Mutating a minibinder against a YceI family protein

The target is a YceI family protein from the FCB group.

Target sequence: MRNKVKTTILLFIFSISLTAQGYKVDKENSQISITGTSNIHDWSAVVREYEFSGKVNSKSISDICFEVVVKSIKSGKSGMDKNIYKALKSDDFPKIEFKSKTLKIKGSEIIGKGTLTIAGQSKDINMSFEFIKRNHIYIVSGTIALKMTDYGVDPPTTAFGIIKTRDEIKLEVLLSLKSENYIISNN

Starting minibinder sequence: MSDLMEDIRNNPELRLLYKAYLERMKEVTDPKMKEKVFREFLIMVELIKQGRLEDLMEVPDDIN

The two are predicted to dock like this:
């Protein structure tokens, strides 16, 4: 009674996966972090809540939307976190967003253009990320260097202005993208 | 004479902080905010005296 349906369901799942470009972030193997400097020391934070959507095939990633929840940025120091959220105007702009129509996969690279929006300010950026396919997993990694003032964000200060974060920051991206429907192609 | 002013005279980092604190107090008119800035200043003084400069970033700048 219970065993005859398994093969049929697997075939339907395979058909569904051919029409669905369902890749989701494997958060256990992904990390989005932010690094910068100051006149005292380097600082860093990790992003705890983020989402990716996009259509992936052998030649491109398209209809890309990547979102970060600003209040999920954590430096390990709650006072610093509050300063980050204030500088990013998180009450008005709760998400950082990257959108692109298409990025090309060329060997071990993903390259192209997209629009990065921080604190209500949008900028077109060129990007090049490393791209690795391992079985059913896509791994995308790279670094984006940017200036906070390009997005109308004043670098935070503390100690009455004596401690100044520098304008340049780096966004370090490691995304492990997993197909929701693993395809058994080796029959 | 207070121990605070002696500490400030003898520590270049505290002198810098004190100068910045005085400039911030010129910007603040609300008595409650003046009290808050003074408390933040005292916290920062103690952190500097303990050599805990990284922890200065933990002190919120809640003015306005």
């Amino acid at each position: 009674m219970r065993n005859k349906v398994k093969t049929t369901i697997l075939l339907f799942i395979f058909s569904i996966s051919l029409t669905a470009q369902g890749y989701k972030v494997d958060k256990e193997n992904s990390q989005i972090s932010i690094t910068g400097t100051s006149n005292i020391h380097d600082w860093s934070a990790v992003v705890r809540e983020y989402e990716f959507s996009g259509k992936v095939n052998s030649k491109s990633i398209s209809d890309i939307c990547f979102e970060v929840v600003v209040k999920s940025i954590k430096s390990g120091k709650s006072g610093m976190d509050k300063n980050i959220y204030k500088a990013l105007k998180s009450d008005d702009f709760p998400k950082i967003e990257f959108k692109s129509k298409t990025l090309k996969i060329k060997g071990s690279e993903i390259i192209g253009k997209g629009t990065l929006t921080i604190a209500g300010q949008s900028k077109d950026i060129n990007m090049s990320f490393e791209f690795i396919k391992r079985n059913h997993i896509y791994i995308v990694s790279g670094t984006i260097a940017l200036k906070m003032t390009d997005y109308g964000v004043d670098p935070p200060t503390t100690a009455f202005g004596i401690i100044k974060t520098r304008d340049e920051i780096k966004l370090e991206v490691l995304l492990s993208l997993k197909s929701e429907n693993y395809i058994i192609s080796n029959n | 004479m207070s121990d605070l002013m002696e500490d400030i005279r003898n520590n270049p980092e505290l002198r810098l902080l004190y100068k910045a604190y005085l400039e911030r107090m010129k910007e603040v008119t609300d008595p409650k905010m003046k009290e808050k800035v003074f408390r933040e200043f005292l916290i920062m003084v103690e952190l500097i005296k303990q050599g805990r400069l990284e922890d200065l970033m933990e002190v919120p700048d809640d003015i306005n």

All structures and binding outcomes here are computed predictions, not measurements.

The first candidate, the Leu16Thr+Arg24Tyr mutant, is predicted to bind less avidly than the starting design. Both mutations lie in the binder's second helix. Neither design can be placed reliably on the target, so contacts cannot explain the decline. The starting design remains the template, the best design so far, from which each candidate is made.

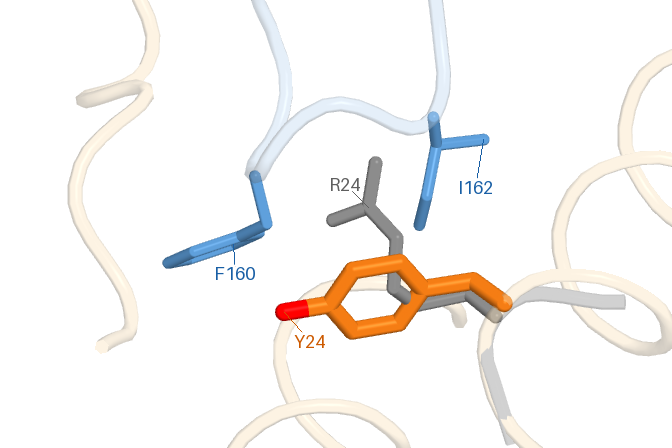
Arg24Tyr near target Phe160 and Ile162, with the old binder laid onto the new pose; close-ups show the old side chain in gray, the new in orange and target residues in blue. Only one of the repeated predictions is pictured each time, with dashes for its possible hydrogen bonds; the text counts only contacts that most of the models share.

Adding Pro60Ala is expected to make little difference to binding. The mutation swaps a rigid loop proline for a more flexible residue, but the binder's placement stays uncertain. The template is unchanged.

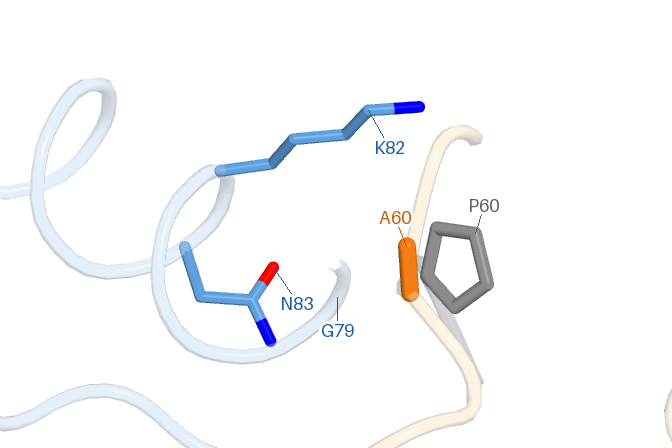
Pro60Ala with target Gly79, Lys82 and Asn83.

Given Met44Tyr, in the third helix, the model expects improved binding. The binder now settles into a defined position, with its tyrosine against target Ala159 and Phe160 and hydrogen bonded to the Ala159 backbone. An aromatic ring bearing a hydroxyl plausibly suits a loop that offers both nonpolar side chains and polar backbone atoms. This candidate becomes the template.

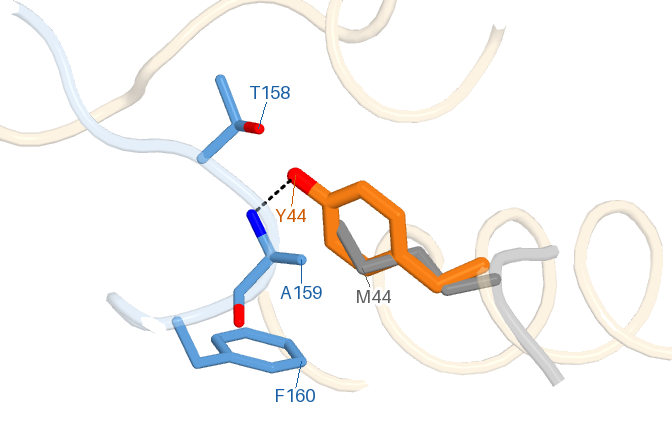
Met44Tyr with target Thr158, Ala159 and Phe160.

Calculations indicate that Tyr21Arg, in the second helix, strongly disfavors complex formation. Binder Tyr21 rests against target Phe160, and with arginine there the model no longer finds a dependable arrangement. A positive charge is probably hard to accommodate beside that nonpolar ring. The template keeps Tyr21.

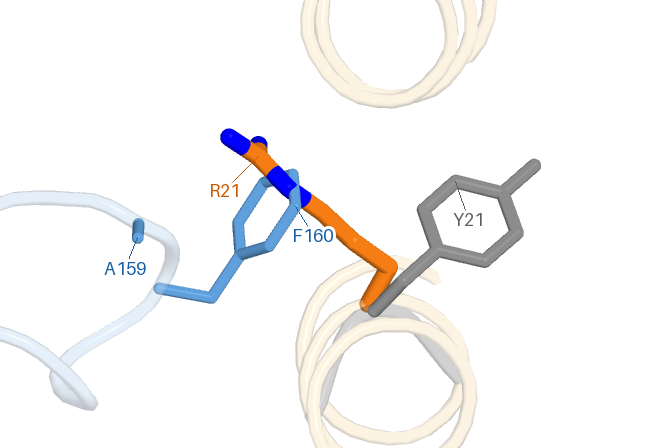
Tyr21Arg, laid onto the template's pose, with target Ala159 and Phe160.

With Glu13Leu+Glu54Leu on the binder, predicted binding goes up. In the second helix, Glu13 has no lasting contact, whereas Leu13 grazes target Ile162. In the fourth, Glu54 lies against target His41 and makes a backbone hydrogen bond to target Lys77, whereas Leu54 leans on both residues.

Elsewhere, binder Leu17 gains contact with target Ala159, and binder Glu58 hydrogen bonds to the backbone of target Gly79. Binder Ala20, Met57 and Val59 lose their respective contacts with target Ile162, Ile163 and Asn83. Trading two charges for nonpolar side chains may help the binder seat itself, though neither mutation can be credited alone. Both are carried forward.

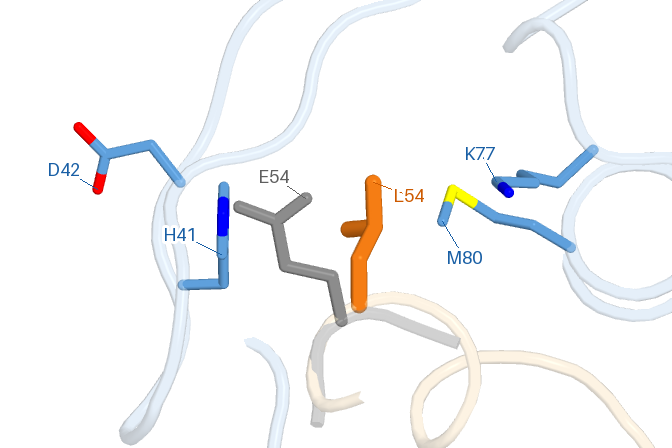
Glu54Leu with target His41, Asp42, Lys77 and Met80.

Leu56Phe+Asp62Glu is evaluated next, and the prediction is strongly unfavorable. In the template, fourth-helix Leu56 sits against target Ile40 and Ile163 and makes a backbone hydrogen bond to target Thr158. The binder's loop residue Asp62 touches target Ser78 and Gly79 and forms a salt bridge with target Lys82. The candidate has no reliable placement. Either the bulkier ring or the longer acid could disturb the fit, and both are discarded.

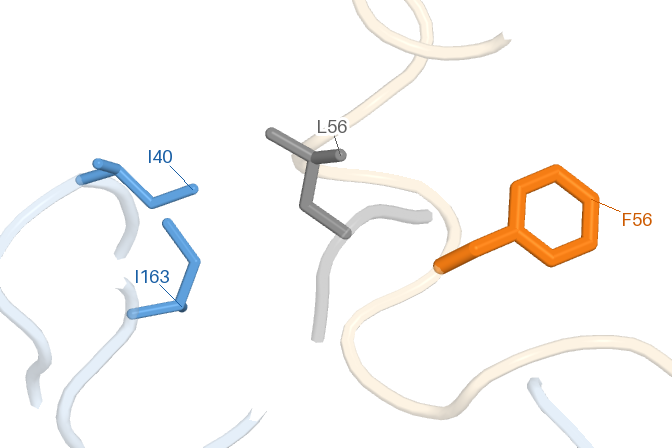
Leu56Phe, laid onto the template's pose, with target Ile40 and Ile163.

The Leu17Phe mutant is predicted to bind far less avidly than the template. From the binder's second helix, Leu17 nestles among target Ala159, Phe160 and Ile162, and with phenylalanine the complex becomes uncertain. Both side chains are hydrophobic, so size or shape is the likely problem. Leu17 stays.

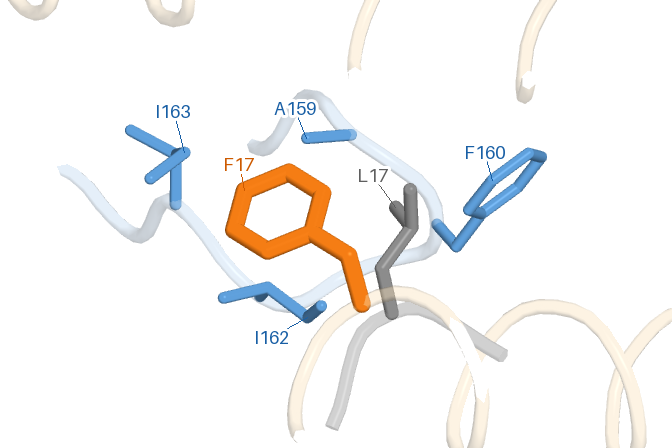
Leu17Phe with target Ala159, Phe160, Ile162 and Ile163.

Adding Glu40Asp+Leu56Phe is expected to make binding much weaker. In the template, third-helix Glu40 lies against target Phe160, and Leu56 against target Ile40 and Ile163. The mutant cannot be positioned with confidence. Leu56Phe now appears in two sharp declines, which makes it the natural suspect, but each time a second mutation could be responsible. Neither change is kept.

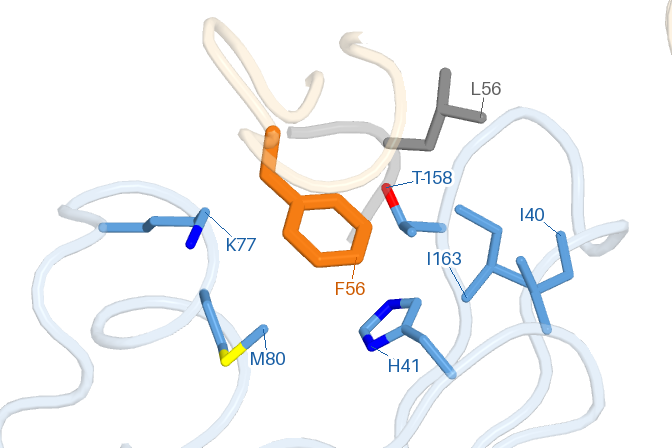
Leu56Phe with target Ile40, His41, Thr158 and Ile163 among its neighbors.

Given Leu53Tyr, in the fourth helix, the model expects better binding. The leucine only brushes target Ile40, while the tyrosine rests properly against it. The longer, flat side chain seems to close a gap, suggesting that a marginal contact is a reasonable place to add bulk. Tyr53 joins the template.

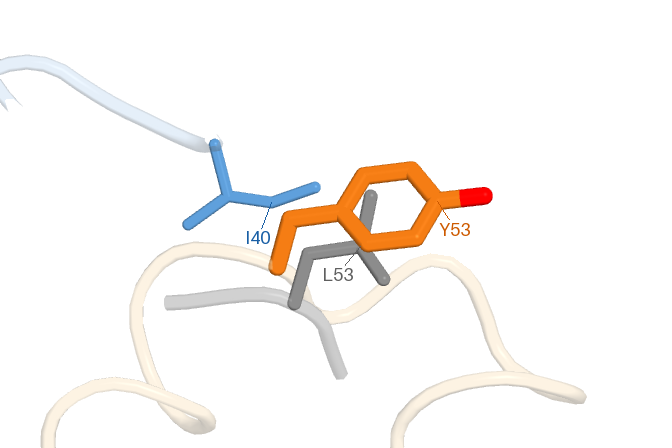
Leu53Tyr with target Ile40.

By calculation, Leu17Arg heavily disfavors complex formation. The leucine's contacts with target Ala159, Phe160 and Ile162 give way to an unresolved binding mode. Arginine would bring both length and charge into this nonpolar patch. Together with the phenylalanine result, this points to a snug site suited to leucine, which the template retains.

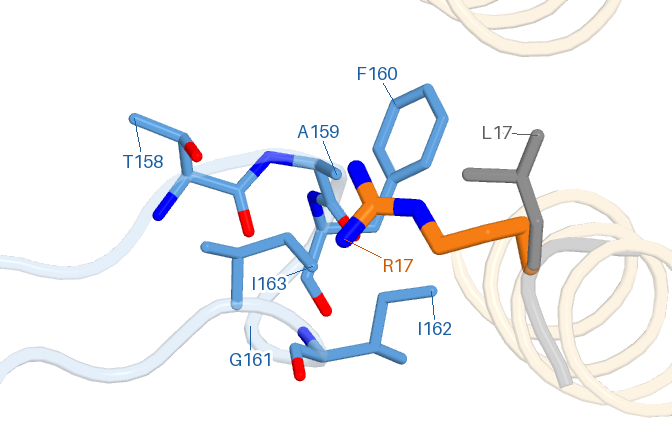
Leu17Arg, laid onto the template's pose, with target residues Thr158 through Ile163.

With Met57Trp in the binder's fourth helix, predicted binding rises sharply. Methionine touches target Ser38, His41, Trp43 and Met80. Tryptophan keeps the His41 and Met80 contacts, adds a hydrogen bond to His41, and reaches target Asn83, Pro156, Thr157, Thr158, Ile163 and Thr165. Its broad indole ring appears to fill a pocket between separate stretches of the target chain while offering a polar NH group.

Binder Leu13 also settles against target Ile40 and Ile162. Meanwhile, binder Leu54 loses contact with target Lys77, and target Gly79 loses its packing with binder Glu58 and its backbone hydrogen bond with binder Val59. This candidate becomes the template.

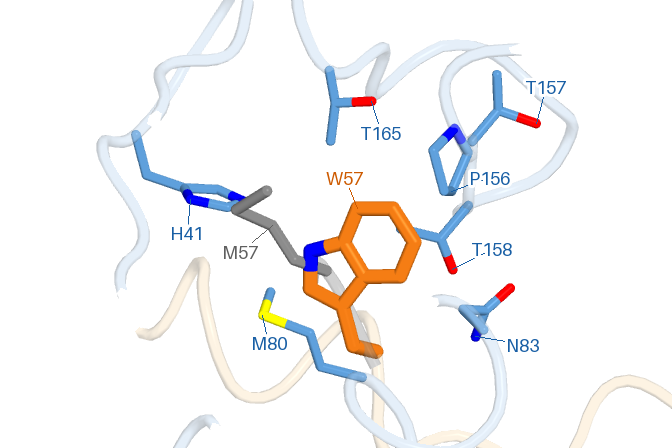
Met57Trp with target His41, Met80, Asn83, Pro156, Thr157, Thr158 and Thr165.

Arg39Glu, in the third helix, is evaluated, and the predicted effect is about neutral. Neither side chain makes a persistent contact with the target, which probably explains why even a charge reversal matters so little. The template keeps Arg39.

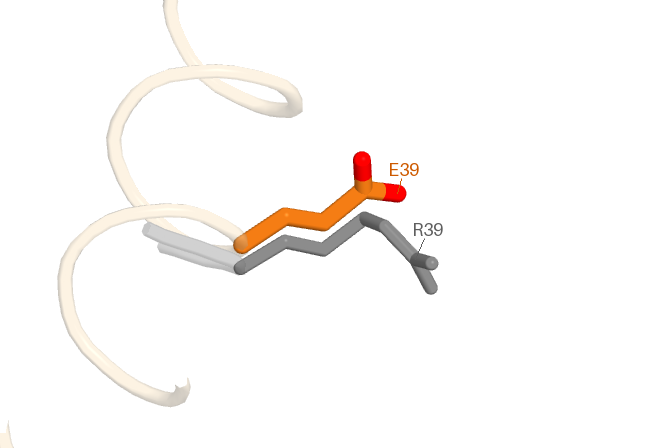
Arg39Glu, with no target residue near enough to be drawn.

The Leu16Tyr mutant is predicted to bind much as the template does. Both side chains lie against target Ile162 from the second helix. Unlike neighboring position 17, this site appears to have room for a ring, but the ring finds no additional partner. The mutation is not retained.

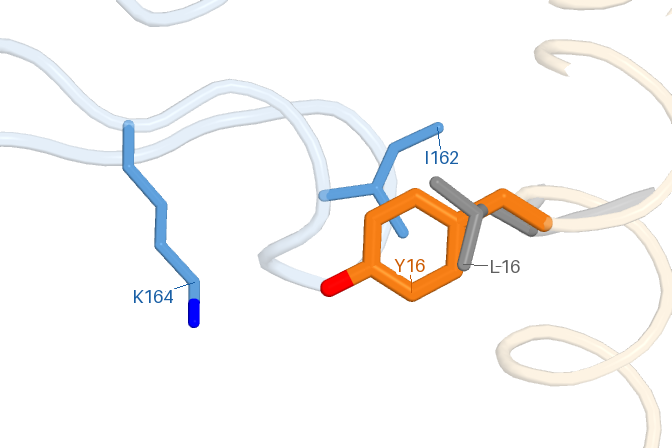
Leu16Tyr with target Ile162 and Lys164.

Adding Glu58Asn, in the fourth helix, is expected to weaken binding. Binder Glu58 lies along target Lys77 and hydrogen bonds to the backbone of target Ser78, Gly79 and Met80, as well as to the Ser78 side chain. Asparagine keeps only the Lys77 contact and the bond to Gly79. Ser78 through Met80 begin a target helix, where exposed backbone NH groups typically welcome a negative charge, so a shorter, neutral side chain is probably a poorer match. Glu58 stays.

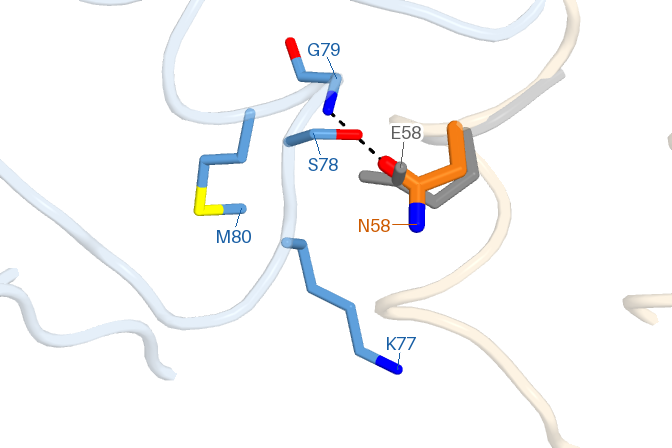
Glu58Asn with target Lys77, Ser78, Gly79 and Met80.

Given Trp57Ile, the model expects greatly diminished binding. Without the tryptophan that bridges target His41, Met80 and the loop around Thr158, the binder has no clear place on the target. Methionine supports a defined complex at this position, so losing the ring may be only part of the cause: short, branched isoleucine may also be the wrong shape. The template keeps Trp57.

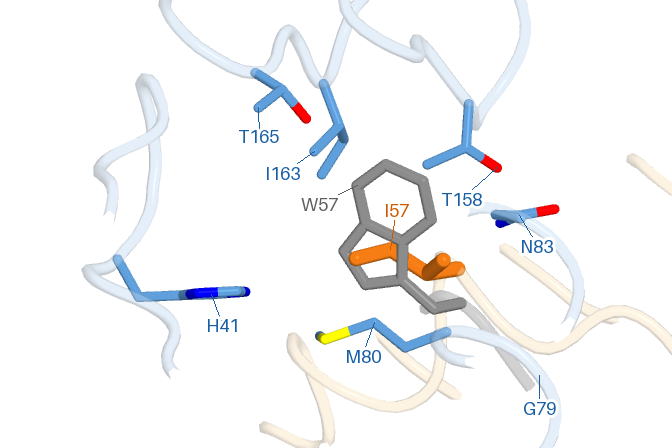
Trp57Ile with target His41, Met80, Asn83 and Thr158 among its neighbors.

Calculations indicate that Glu40Arg is roughly neutral toward complex formation. In this template, binder Glu40 only skims target Phe160, and arginine does the same. Binder Glu58 regains packing against target Gly79, with no evident benefit. Charge at position 40 seems unimportant, and the template is unchanged.

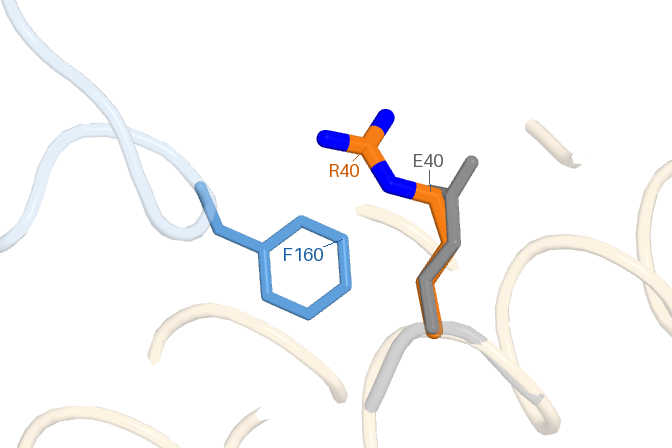
Glu40Arg with target Phe160.

With Tyr21Met on the binder, predicted binding stays about level. Methionine rests against target Phe160 as tyrosine does. Set beside the sharp decline with arginine in an earlier template, this suggests that position 21 needs nonpolar surface but not necessarily a ring. Tyr21 is retained.

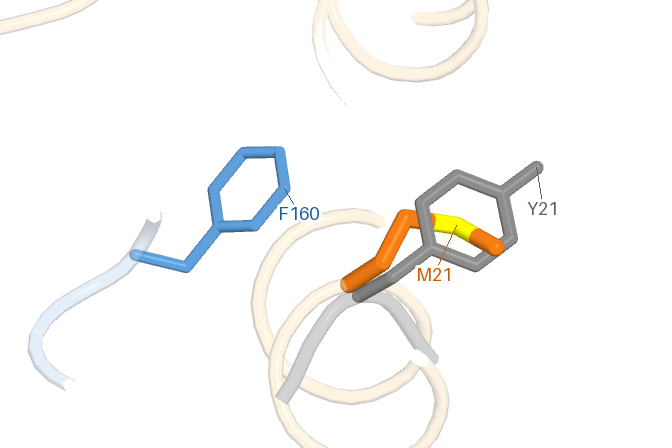
Tyr21Met with target Phe160.

The best design overall carries Glu13Leu+Met44Tyr+Leu53Tyr+Glu54Leu+Met57Trp. It is predicted to bind far better than the starting design, and its interface is modelled with confidence.

Final sequence: MSDLMEDIRNNPLLRLLYKAYLERMKEVTDPKMKEKVFREFLIYVELIKQGRYLDLWEVPDDIN

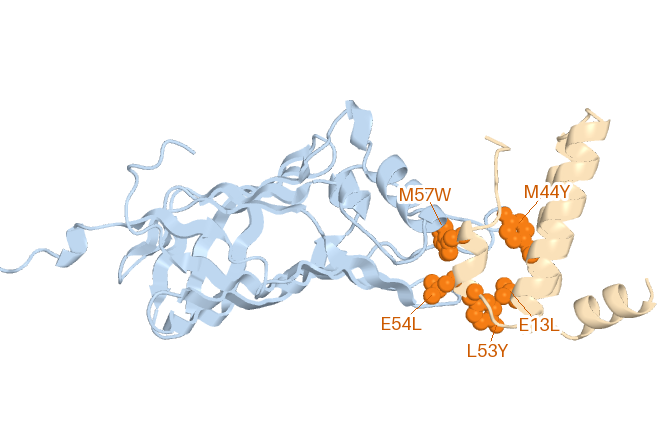
The whole final complex, with the target in pale blue, the binder in pale orange and the side chains that differ from the start as orange spheres.

Against this target, the predictions favor a binder anchored by tryptophan at position 57, lying between target His41, Met80 and the loop from Pro156 to Thr165. Next to it they favor glutamate at 58 to meet the start of the target helix at Ser78, and tyrosine at 53 to cover target Ile40 and His41. Binder Leu54, Asp55 and Leu56 complete this side, with Asp55 forming a salt bridge to target Lys77.

The predictions also favor a largely nonpolar cradle for target Ala159, Phe160 and Ile162. This calls for leucine at binder position 17, tyrosine at 44, and tyrosine or methionine at 21, supported by binder Leu13, Leu16, Arg24, Val37 and Phe41. Position 16 tolerates tyrosine, and positions 39 and 40 tolerate charge reversal. The predictions argue against arginine at 17 or 21, phenylalanine at 17, isoleucine at 57 and asparagine at 58. Phenylalanine at 56 is probably best avoided too, although that evidence comes only from paired mutations.